# A nanobody against a LAGLIDADG homing endonuclease domain protein

A methionine on the target's N-terminal helix stood out at this site, because all three CDR loops of the starting nanobody gathered around its flexible, hydrophobic side chain. The target was a homing endonuclease LAGLIDADG domain-containing protein from unclassified Nitrososphaerota, and the binder was a 119-residue VHH.

Target sequence: MGAMAALAAEMDRREREDMTPMRLLVLLLGTMGEIKHKTRLQKYAFLADSQYSQSQDGSKTKDLVCRWKLHRCGPFSEYLDLCVREAMDARLVTASEIRANKSRHTTYRLTVRGNAEHRRLLQSRKRVSRSIRGLLARFQHDSSEAALAKLVAKTTLETNLPGPAHAAC

Starting nanobody: EVQLVESGGGLVQAGGSLRLFCAASGFDVSFYYMAWLRQAPGKRREWVALIKINGRIMYAKSVKDRFTISRDNAKNTVSLQMNSLKPEDTAIYFCAKISPLAGDYLFSWGQGTQVTVSS

Co-folded model of the target and the binder:
């Protein structure tokens, strides 16, 4: 067994159910099927990251895996954005651009390979997978932009994110 | 181009200290797990220390409380402070970049720096 496999095994032995930005991304897309718009992806990831961290050991911002900050349009993570690009490079995620009604938006989905990784994640990291899927199920009851914005605003106050005093969008 | 360049190795007496540096280029160290590995002559490469994206740190049992990993985002470097060095710490030390995937990890590492601890 090589050094890389040994380190991977040790990381898993110490924190097999560790949340990472890639695991969060794969769970989001695998559970929801697709997510339209980058801002919506950021918002769902923020809600899941925040509520998962609270259920584990409290509401401390430093325990969030994506390192959130407030932008004009709400919470944003450069780490999640990078993770999406890495997932696309690894052919786990596709981003398609659609022009409709004088607007453009990006839709994110798992590829066939990405869905295989999702199934593998559900089997090998059951606690974190179950927890995130449960949180997402609660969010899906009302997927309107207004309901999402309201929940994001509430969660933002509870996590005390660094950045501007308030979001303008 | 992704590059990891280790430095700071050398010869030191048992009980002494060294500080290793890893200069990264082509990527931002704050966006990845960063680790130190080592390989002693005739032995398998083993992990030493790791700092996760969120700043959590792991140490191998053999170096805990003697070694300290740290990350400097402004300089895009990772360091390993090694105290109370023992002859069994003699090895080539490698800096590693780790991308955590959904069910796996993607690794890349530098060419290493030699640390020799004399008794």
């Amino acid at each position: 067994m090589g050094a890389m496999a040994a380190l991977a095994a040790e990381m898993d032995r110490r924190e097999r159910e560790d949340m990472t930005p890639m695991r969060l991304l794969v769970l989001l897309l695998g559970t929801m099927g697709e997510i339209k718009h980058k801002t919506r992806l950021q918002k769902y990831a923020f809600l899941a990251d925040s509520q998962y961290s609270q259920s584990q050991d409290g509401s401390k911002t430093k325990d969030l895996v994506c390192r959130w900050k407030l932008h004009r349009c709400g919470p944003f993570s450069e780490y999640l954005d990078l993770c999406v690009r890495e997932a696309m490079d690894a052919r786990l995620v596709t981003a398609s651009e659609i022009r409709a009604n004088k607007s453009r938006h990006t839709t994110y989905r798992l590829t066939v390979r990405g869905n295989a990784e999702h199934r593998r994640l559900l089997q090998s990291r059951k606690r974190v997978s179950r927890s995130i899927r449960g949180l997402l199920a609660r969010f899906q009851h009302d997927s309107s932009e207004a309901a999402l914005a309201k929940l994001v605003a509430k969660t933002t106050l509870e996590t005390n994110l660094p950045g501007p005093a308030h979001a303008a969008c | 181009e992704v590059q990891l360049v280790e430095s700071g190795g050398g010869l030191v007496q048992a009980g002494g200290s060294l500080r290793l540096f890893c200069a990264a280029s082509g990527f931002d160290v704050s966006f990845y797990y960063m680790a130190w590995l080592r390989q002693a002559p005739g032995k398998r490469r083993e992990w030493v220390a790791l700092i996760k994206i969120n700043g959590r740190i792991m140490y191998a049992k053999s170096v805990k409380d003697r070694f300290t990993i740290s990350r400097d985002n402004a300089k895009n470097t990772v360091s390993l402070q090694m105290n109370s060095l023992k002859p069994e710490d003699t090895a080539i030390y490698f800096c590693a970049k780790i991308s955590p995937l959904a069910g796996d990890y993607l690794f890349s590492w530098g060419q290493g720096t030699q640390v020799t601890v004399s008794s």

Residues are numbered sequentially along each chain, not by an antibody scheme. All structures were computed, and every effect on binding was judged from how a structure prediction model rated the interface, with nothing measured.

In the starting model, binder Tyr33, Leu50, Met58 and Tyr105 surrounded that methionine, target Met11, while framework residues covered target Ala3, Met4 and Leu7. CDR1 also lay against target Tyr79, Leu82 and Glu86, and CDR3 reached target Arg23 and Val26. Each trial applied mutations chosen by a script to the working design, meaning the best one so far, and was compared with it.

## CDR2 and CDR1, from target Arg14 to Glu86

Trial 1, Y59W in CDR2, left predicted binding essentially unchanged. Binder Tyr59 had made a backbone hydrogen bond with target Arg14, and tryptophan kept it. A contact made through the main chain probably depended little on which ring was attached. The starting nanobody remained the working design.

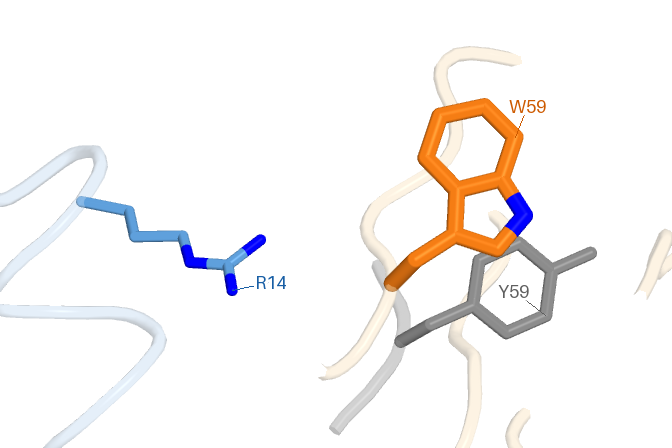
Y59W beside target Arg14, with the old side chain in gray, the new one in orange and the target residue in blue. The close-ups each come from a single predicted structure, whose polar contacts are dashed; the discussion ignores those that don't recur across predictions.

Trial 2, F31Y+I53T, was predicted to boost binding greatly. In CDR1, Tyr31 kept the phenylalanine's contacts with target Tyr79 and Leu82 and leaned on target Arg67 in place of Glu78. In CDR2, Thr53 retained a backbone hydrogen bond to Arg67 but gave up the isoleucine's packing against target Pro21 and Tyr79.

Nearby, binder Ser30 moved its backbone hydrogen bond from Tyr79 to Arg67, and binder Arg71 no longer sat close to that like charge. A better fit around the target's arginine may explain the gain, although neither mutation was tested alone. Both were carried forward.

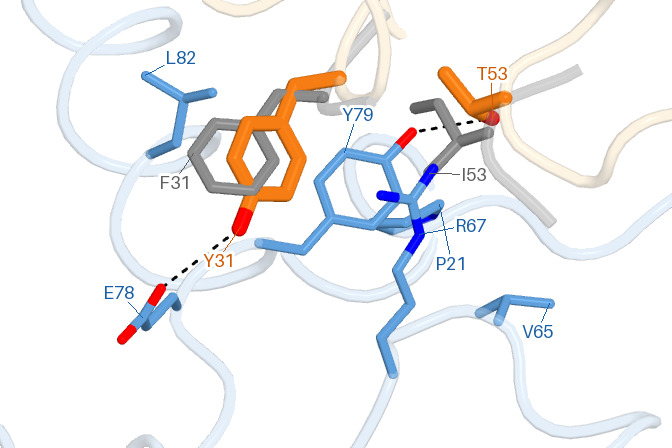
F31Y+I53T among target Pro21, Val65, Arg67, Glu78, Tyr79 and Leu82.

With S30G+Y32H in trial 3, the modelled interface deteriorated sharply. The variant could not be placed reliably, so only the old contacts were informative. Besides the Ser30 bond to Arg67, binder Tyr32 had rested against target Leu82 and Glu86 and hydrogen-bonded to the latter. Histidine may have been too short to do the same, and glycine may have loosened CDR1. Neither was kept.

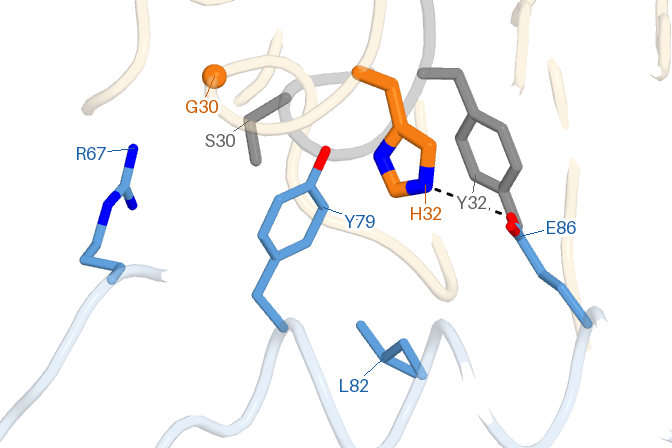
S30G+Y32H with target Arg67, Tyr79, Leu82 and Glu86.

## The aromatic and hydrophobic contacts of the CDRs

Trial 4, Y31A+Y105W, was far inferior by the score and was set aside. Binder Ala31 still touched target Tyr79 but no longer reached Arg67 or Leu82. In CDR3, Trp105 covered target Ala8 and Met11 as the tyrosine had, without its hydrogen bond to target Glu15. The nanobody also shifted, bringing binder Asp28 onto Tyr79 and losing contacts with target Ala3 and Leu7. The loss of either tyrosine could have been responsible.

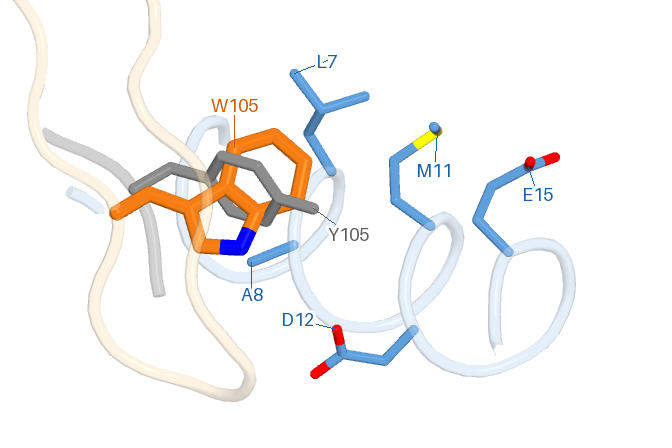
Y105W near target Leu7, Ala8, Met11, Asp12 and Glu15.

In trial 5, Y31K+I98Y was computed to be highly unfavorable. No dependable binding arrangement emerged, and the pair was dropped. Lysine replaced a ring that had lain against target Arg67, which may have introduced charge repulsion. In CDR3, tyrosine added bulk and polarity where binder Ile98 had made a hydrophobic contact with target Met11.

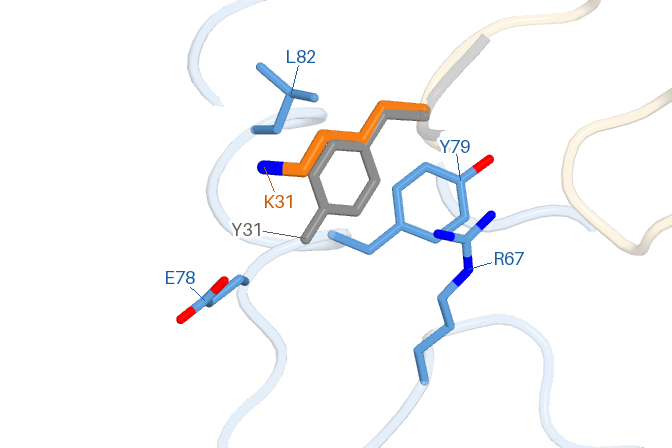
Y31K laid onto the earlier design's pose, with target Arg67, Glu78, Tyr79 and Leu82.

Trial 6 made A102L+F107M in CDR3 and was predicted to diminish binding severely. Binder Ala102 had sat against target Val26 and Leu121, with a backbone hydrogen bond to Arg23, while binder Phe107 had covered target Met4 and Leu7. The variant's position was too uncertain to assign new contacts. Both mutations preserved hydrophobicity, so shape was the likelier problem: leucine needs more room than alanine, and methionine lacks a flat ring. The working design stayed as it was.

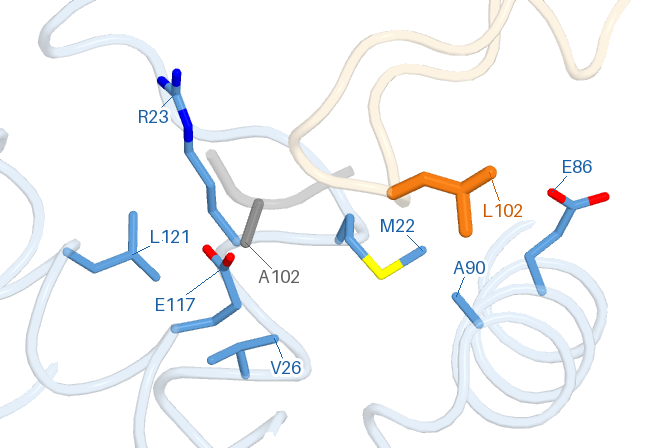
A102L superimposed on the earlier design's pose, among target Met22, Arg23, Val26, Glu117 and Leu121.

The CDR2 pair T53I+M58L, in trial 7, proved much inferior by the score and was discarded. Isoleucine at binder position 53 lay against target Tyr79, but the backbone bond to Arg67 disappeared. Binder Met58 had stretched across target Glu10, Met11 and Arg14, whereas the shorter, branched leucine only grazed the last two. A new salt bridge from binder Lys52 to target Asp18, and another from binder Arg56 to target Glu15, evidently did not compensate.

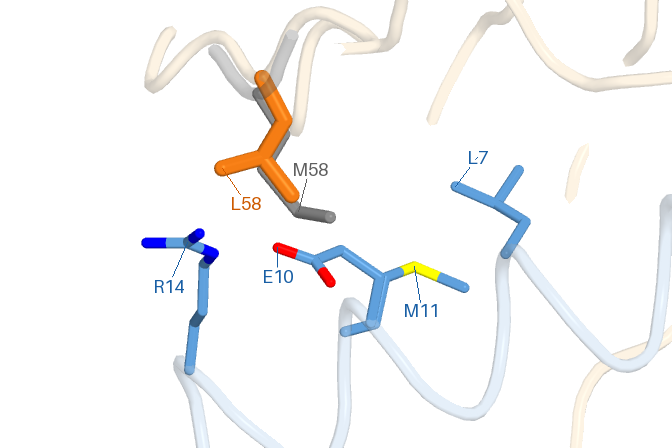
M58L against target Leu7, Glu10, Met11 and Arg14.

In trial 8, Y33W+S99T made the modelled interface deteriorate greatly. In CDR1, Trp33 stayed on target Met11 but lost the tyrosine's packing and hydrogen bond with target Glu15. In CDR3, Thr99 brushed target Glu86 as lightly as serine had. The visible loss was therefore at position 33, though the paired mutations left the cause unproven. Neither was retained.

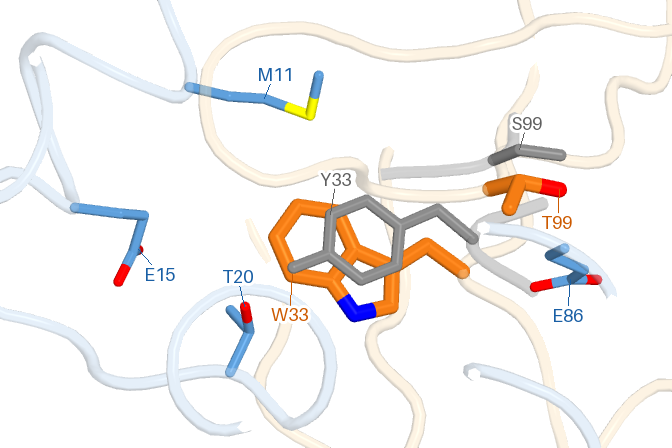
Y33W+S99T with target Met11, Glu15, Thr20 and Glu86.

## The tip of CDR3 and the helix bearing target Glu117

Trial 9, I98Y+A102Q, was computed to be strongly unfavorable and went no further. Binder Tyr98 reached target Ala8 as well as Met11. Binder Gln102 left the alanine's site at target Arg23, Val26 and Leu121, instead contacting Arg120 and making a backbone hydrogen bond to Glu117. The whole nanobody moved, and its Tyr31 and Tyr32 both came off target Leu82. Extra bulk in CDR3 thus seemed able to disturb another loop.

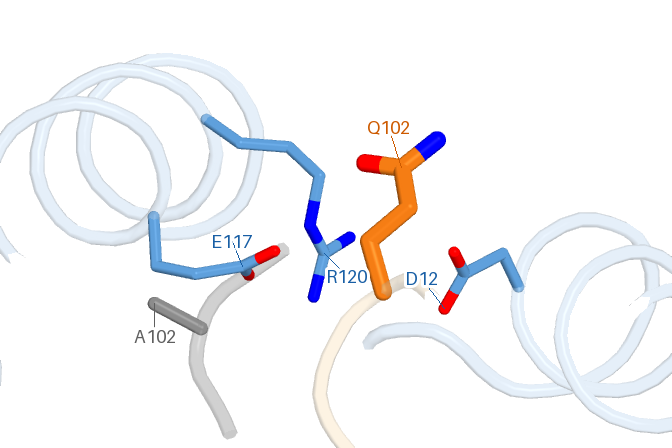
A102Q with target Asp12, Glu117 and Arg120, the old binder laid onto the new pose.

For L101F+G103D, trial 10, the prediction was greatly diminished binding. Both positions had been at the margin of the interface, and both gained contacts. Binder Phe101 settled among target Met22, Tyr79, Leu82, Cys83 and Glu86, and binder Asp103 formed salt bridges with target Arg120 and Arg125.

However, the aspartate also approached the like charge of target Glu117. Binder Ala102 lost its hold on Arg23 and Val26, and binder Tyr32 its packing against Glu86. The new contacts apparently cost more than they supplied, and the pair was not adopted.

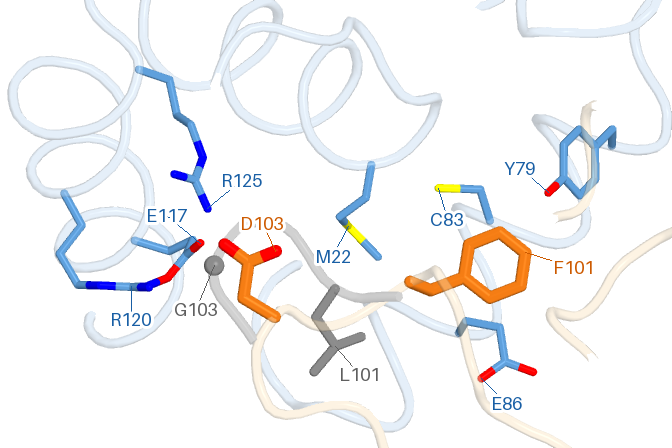
L101F+G103D among target Met22, Tyr79, Cys83, Glu86, Glu117, Arg120 and Arg125.

## The target's Arg67 loop and N-terminal helix

Trial 11 tested T53M alone, and the result was far inferior by the score. Methionine reached target Pro21 and Tyr79, but the backbone hydrogen bond to Arg67 vanished and binder Tyr32 came away from Leu82. A new salt bridge between binder Lys97 and target Glu86 did not offset this. The single mutation suggested that position 53 suited a small polar residue better than a long hydrophobic one, and threonine stayed.

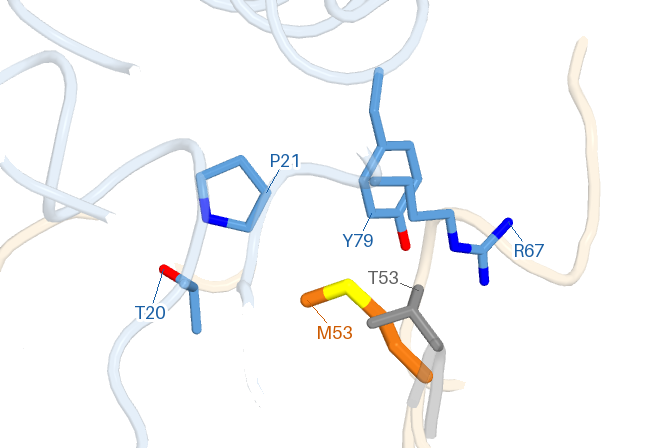
T53M beside target Thr20, Pro21, Arg67 and Tyr79.

Under Y33N+Y105M in trial 12, the modelled interface deteriorated severely. Each of these binder tyrosines had combined contact with target Met11 and a hydrogen bond to Glu15. Asparagine offers little hydrophobic surface and methionine has no hydroxyl, so presumably neither could do both jobs. The model gave no trustworthy complex in which to check this, and both tyrosines were kept.

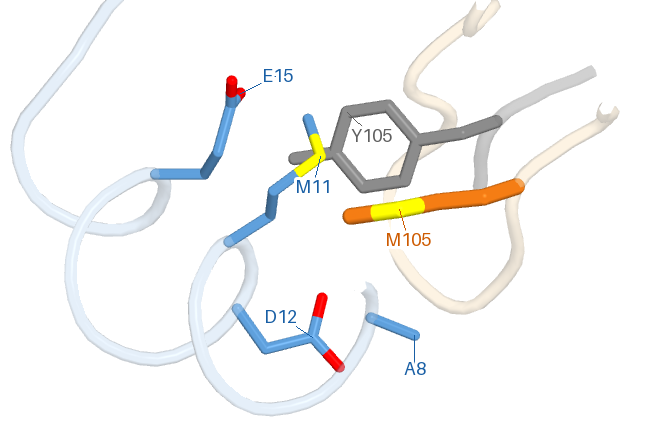
Y105M near target Ala8, Met11, Asp12 and Glu15.

Trial 13, G103Y+F107R, was predicted to diminish binding by a wide margin and was rejected. Again the nanobody's placement was uncertain. Arginine introduced a charge where binder Phe107 had met the hydrophobic target residues Met4 and Leu7, a plausible penalty. Tyrosine may also have been too large where binder Gly103 had skimmed target Glu117 and Arg125.

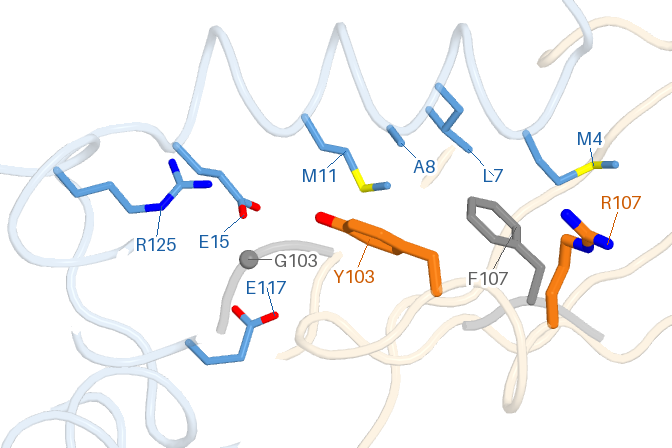
G103Y+F107R laid onto the earlier design's pose, with target Met4, Leu7, Met11, Glu117 and Arg125.

## Around target Glu86, Glu15 and Glu117

Y32K+T53W, in trial 14, was computed to be very unfavorable. Lysine at binder position 32 could in principle have paired with target Glu86, but no reliable structure supported that idea. It removed the ring that had covered Leu82, while tryptophan may have crowded the place where binder Thr53 bonded to target Arg67. The working design was unchanged.

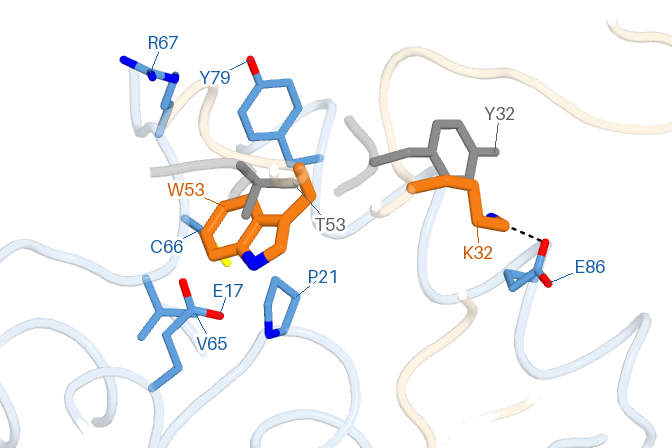
Y32K+T53W with target Pro21, Val65, Arg67, Tyr79 and Glu86.

With S99V in trial 15, the modelled interface improved. Binder Ser99 had hardly reached target Glu86, whereas valine rested against it, and nearby binder Leu101 gained contact with target Leu92. Glutamate has a nonpolar stem that a small hydrophobic side chain can cover, which may explain the benefit. The similarly shaped threonine had not made this close contact in trial 8, but it was more polar and came with Y33W. Val99 joined the working design.

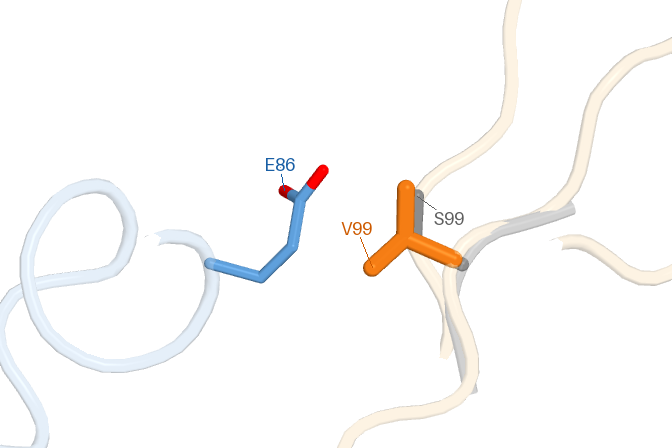
S99V next to target Glu86.

Trial 16, Y31G+K52F, came out far inferior by the score. Binder Gly31 made a backbone hydrogen bond to target Tyr79 but lost all the ring's packing. In CDR2, Phe52 spread over target Met11, Arg14 and Glu15 at the price of the lysine's salt bridge to Glu15. Binder Thr53 also lost its bond to Arg67, along with the packing and hydrogen bond it had by then made with Tyr79. Added hydrophobic surface apparently could not replace these interactions, and both mutations were dropped.

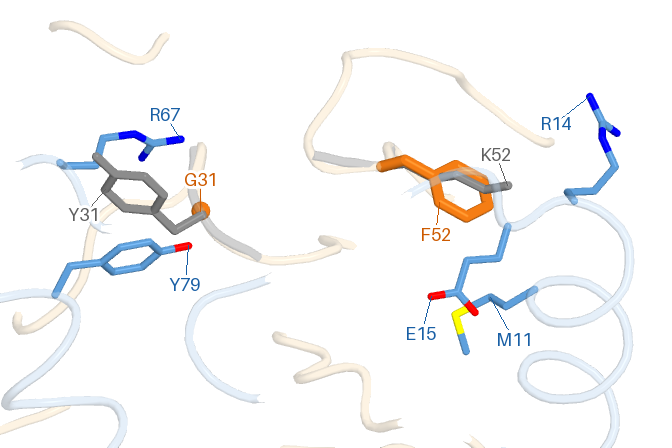
Y31G+K52F with target Met11, Arg14, Glu15, Arg67 and Tyr79, the old binder laid onto the new pose.

In trial 17, G103T+D104S was predicted to boost binding. Binder Thr103 kept the backbone hydrogen bond that glycine had by then formed with target Glu117, added another through its hydroxyl, and nestled against target Glu117, Arg120, Leu121 and Arg125. Binder Ala102 also engaged Glu117, although binder Tyr105 lost a hydrogen bond to target Asp12.

Ser104 made as little contact with Glu117 as the aspartate had, but removing a negative charge there may have helped, so threonine could not take sole credit. Both mutations were carried forward.

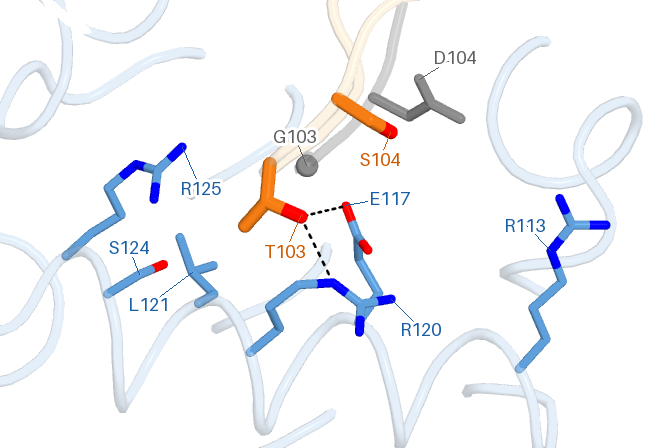
G103T+D104S among target Arg113, Glu117, Arg120, Leu121, Ser124 and Arg125.

Trial 18, Y32R+A102M, was computed to be strongly unfavorable and was not kept. Binder Arg32 stayed on target Leu82 and formed a salt bridge with Glu86. Binder Met102 added contact with target Met22 but lost the backbone hydrogen bonds to Arg23 and Glu117. Its neighbors suffered too: Leu101 left target Leu92, and Thr103 lost its backbone bond to Glu117. The longer side chain may have pried the loop away, although the loss of Tyr32 could also have contributed.

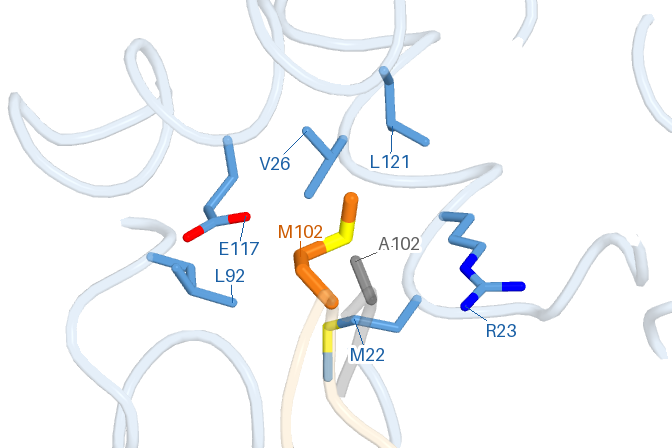
A102M among target Met22, Arg23, Val26, Leu92, Glu117 and Leu121.

## The interface as a whole

The best design overall carried F31Y+I53T+S99V+G103T+D104S. It was far superior to the starting nanobody by the score, and its interface was predicted with confidence.

Final nanobody: EVQLVESGGGLVQAGGSLRLFCAASGFDVSYYYMAWLRQAPGKRREWVALIKTNGRIMYAKSVKDRFTISRDNAKNTVSLQMNSLKPEDTAIYFCAKIVPLATSYLFSWGQGTQVTVSS

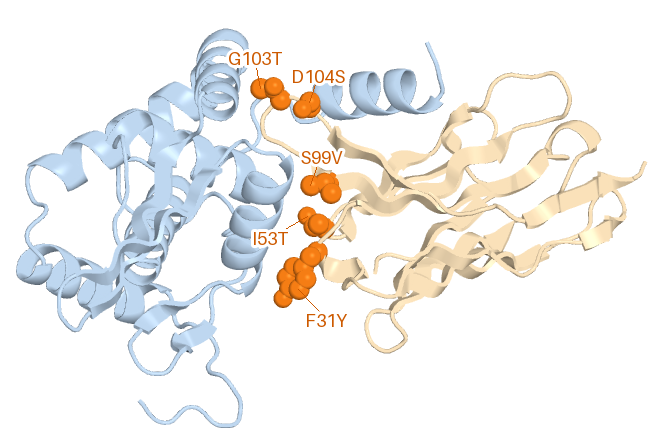
The final complex, with the target in pale blue, the binder in pale orange and the side chains that differ from the start as orange spheres.

Along the target's N-terminal helix, the predictions favored hydrophobic cover with a polar rim. Binder Trp47, Leu50, Met58, Ile98, Phe107 and Trp109 lay over the strip formed by target Met4, Leu7 and Met11. Binder Tyr33 and Tyr105 each linked Met11 to target Glu15, whose charge binder Lys52 complemented.

Around target Arg67, Tyr79, Leu82 and Glu86, they favored tyrosines at binder positions 31 and 32, a small polar threonine at 53 and a compact hydrophobic valine at 99. Near target Arg23 and Glu117, they favored alanine at 102, threonine at 103 and a neutral serine at 104, with the CDR3 backbone close enough to hydrogen-bond.

Most warnings came from paired mutations and were less certain for any one position. The predictions favored designs that avoided stripping the interface tyrosines, enlarging positions 53, 98 or 102, putting charge on the hydrophobic strip, or placing an acid beside target Glu117. Extra side-chain contacts tended to be computed as unfavorable when they displaced existing backbone hydrogen bonds and aromatic packing.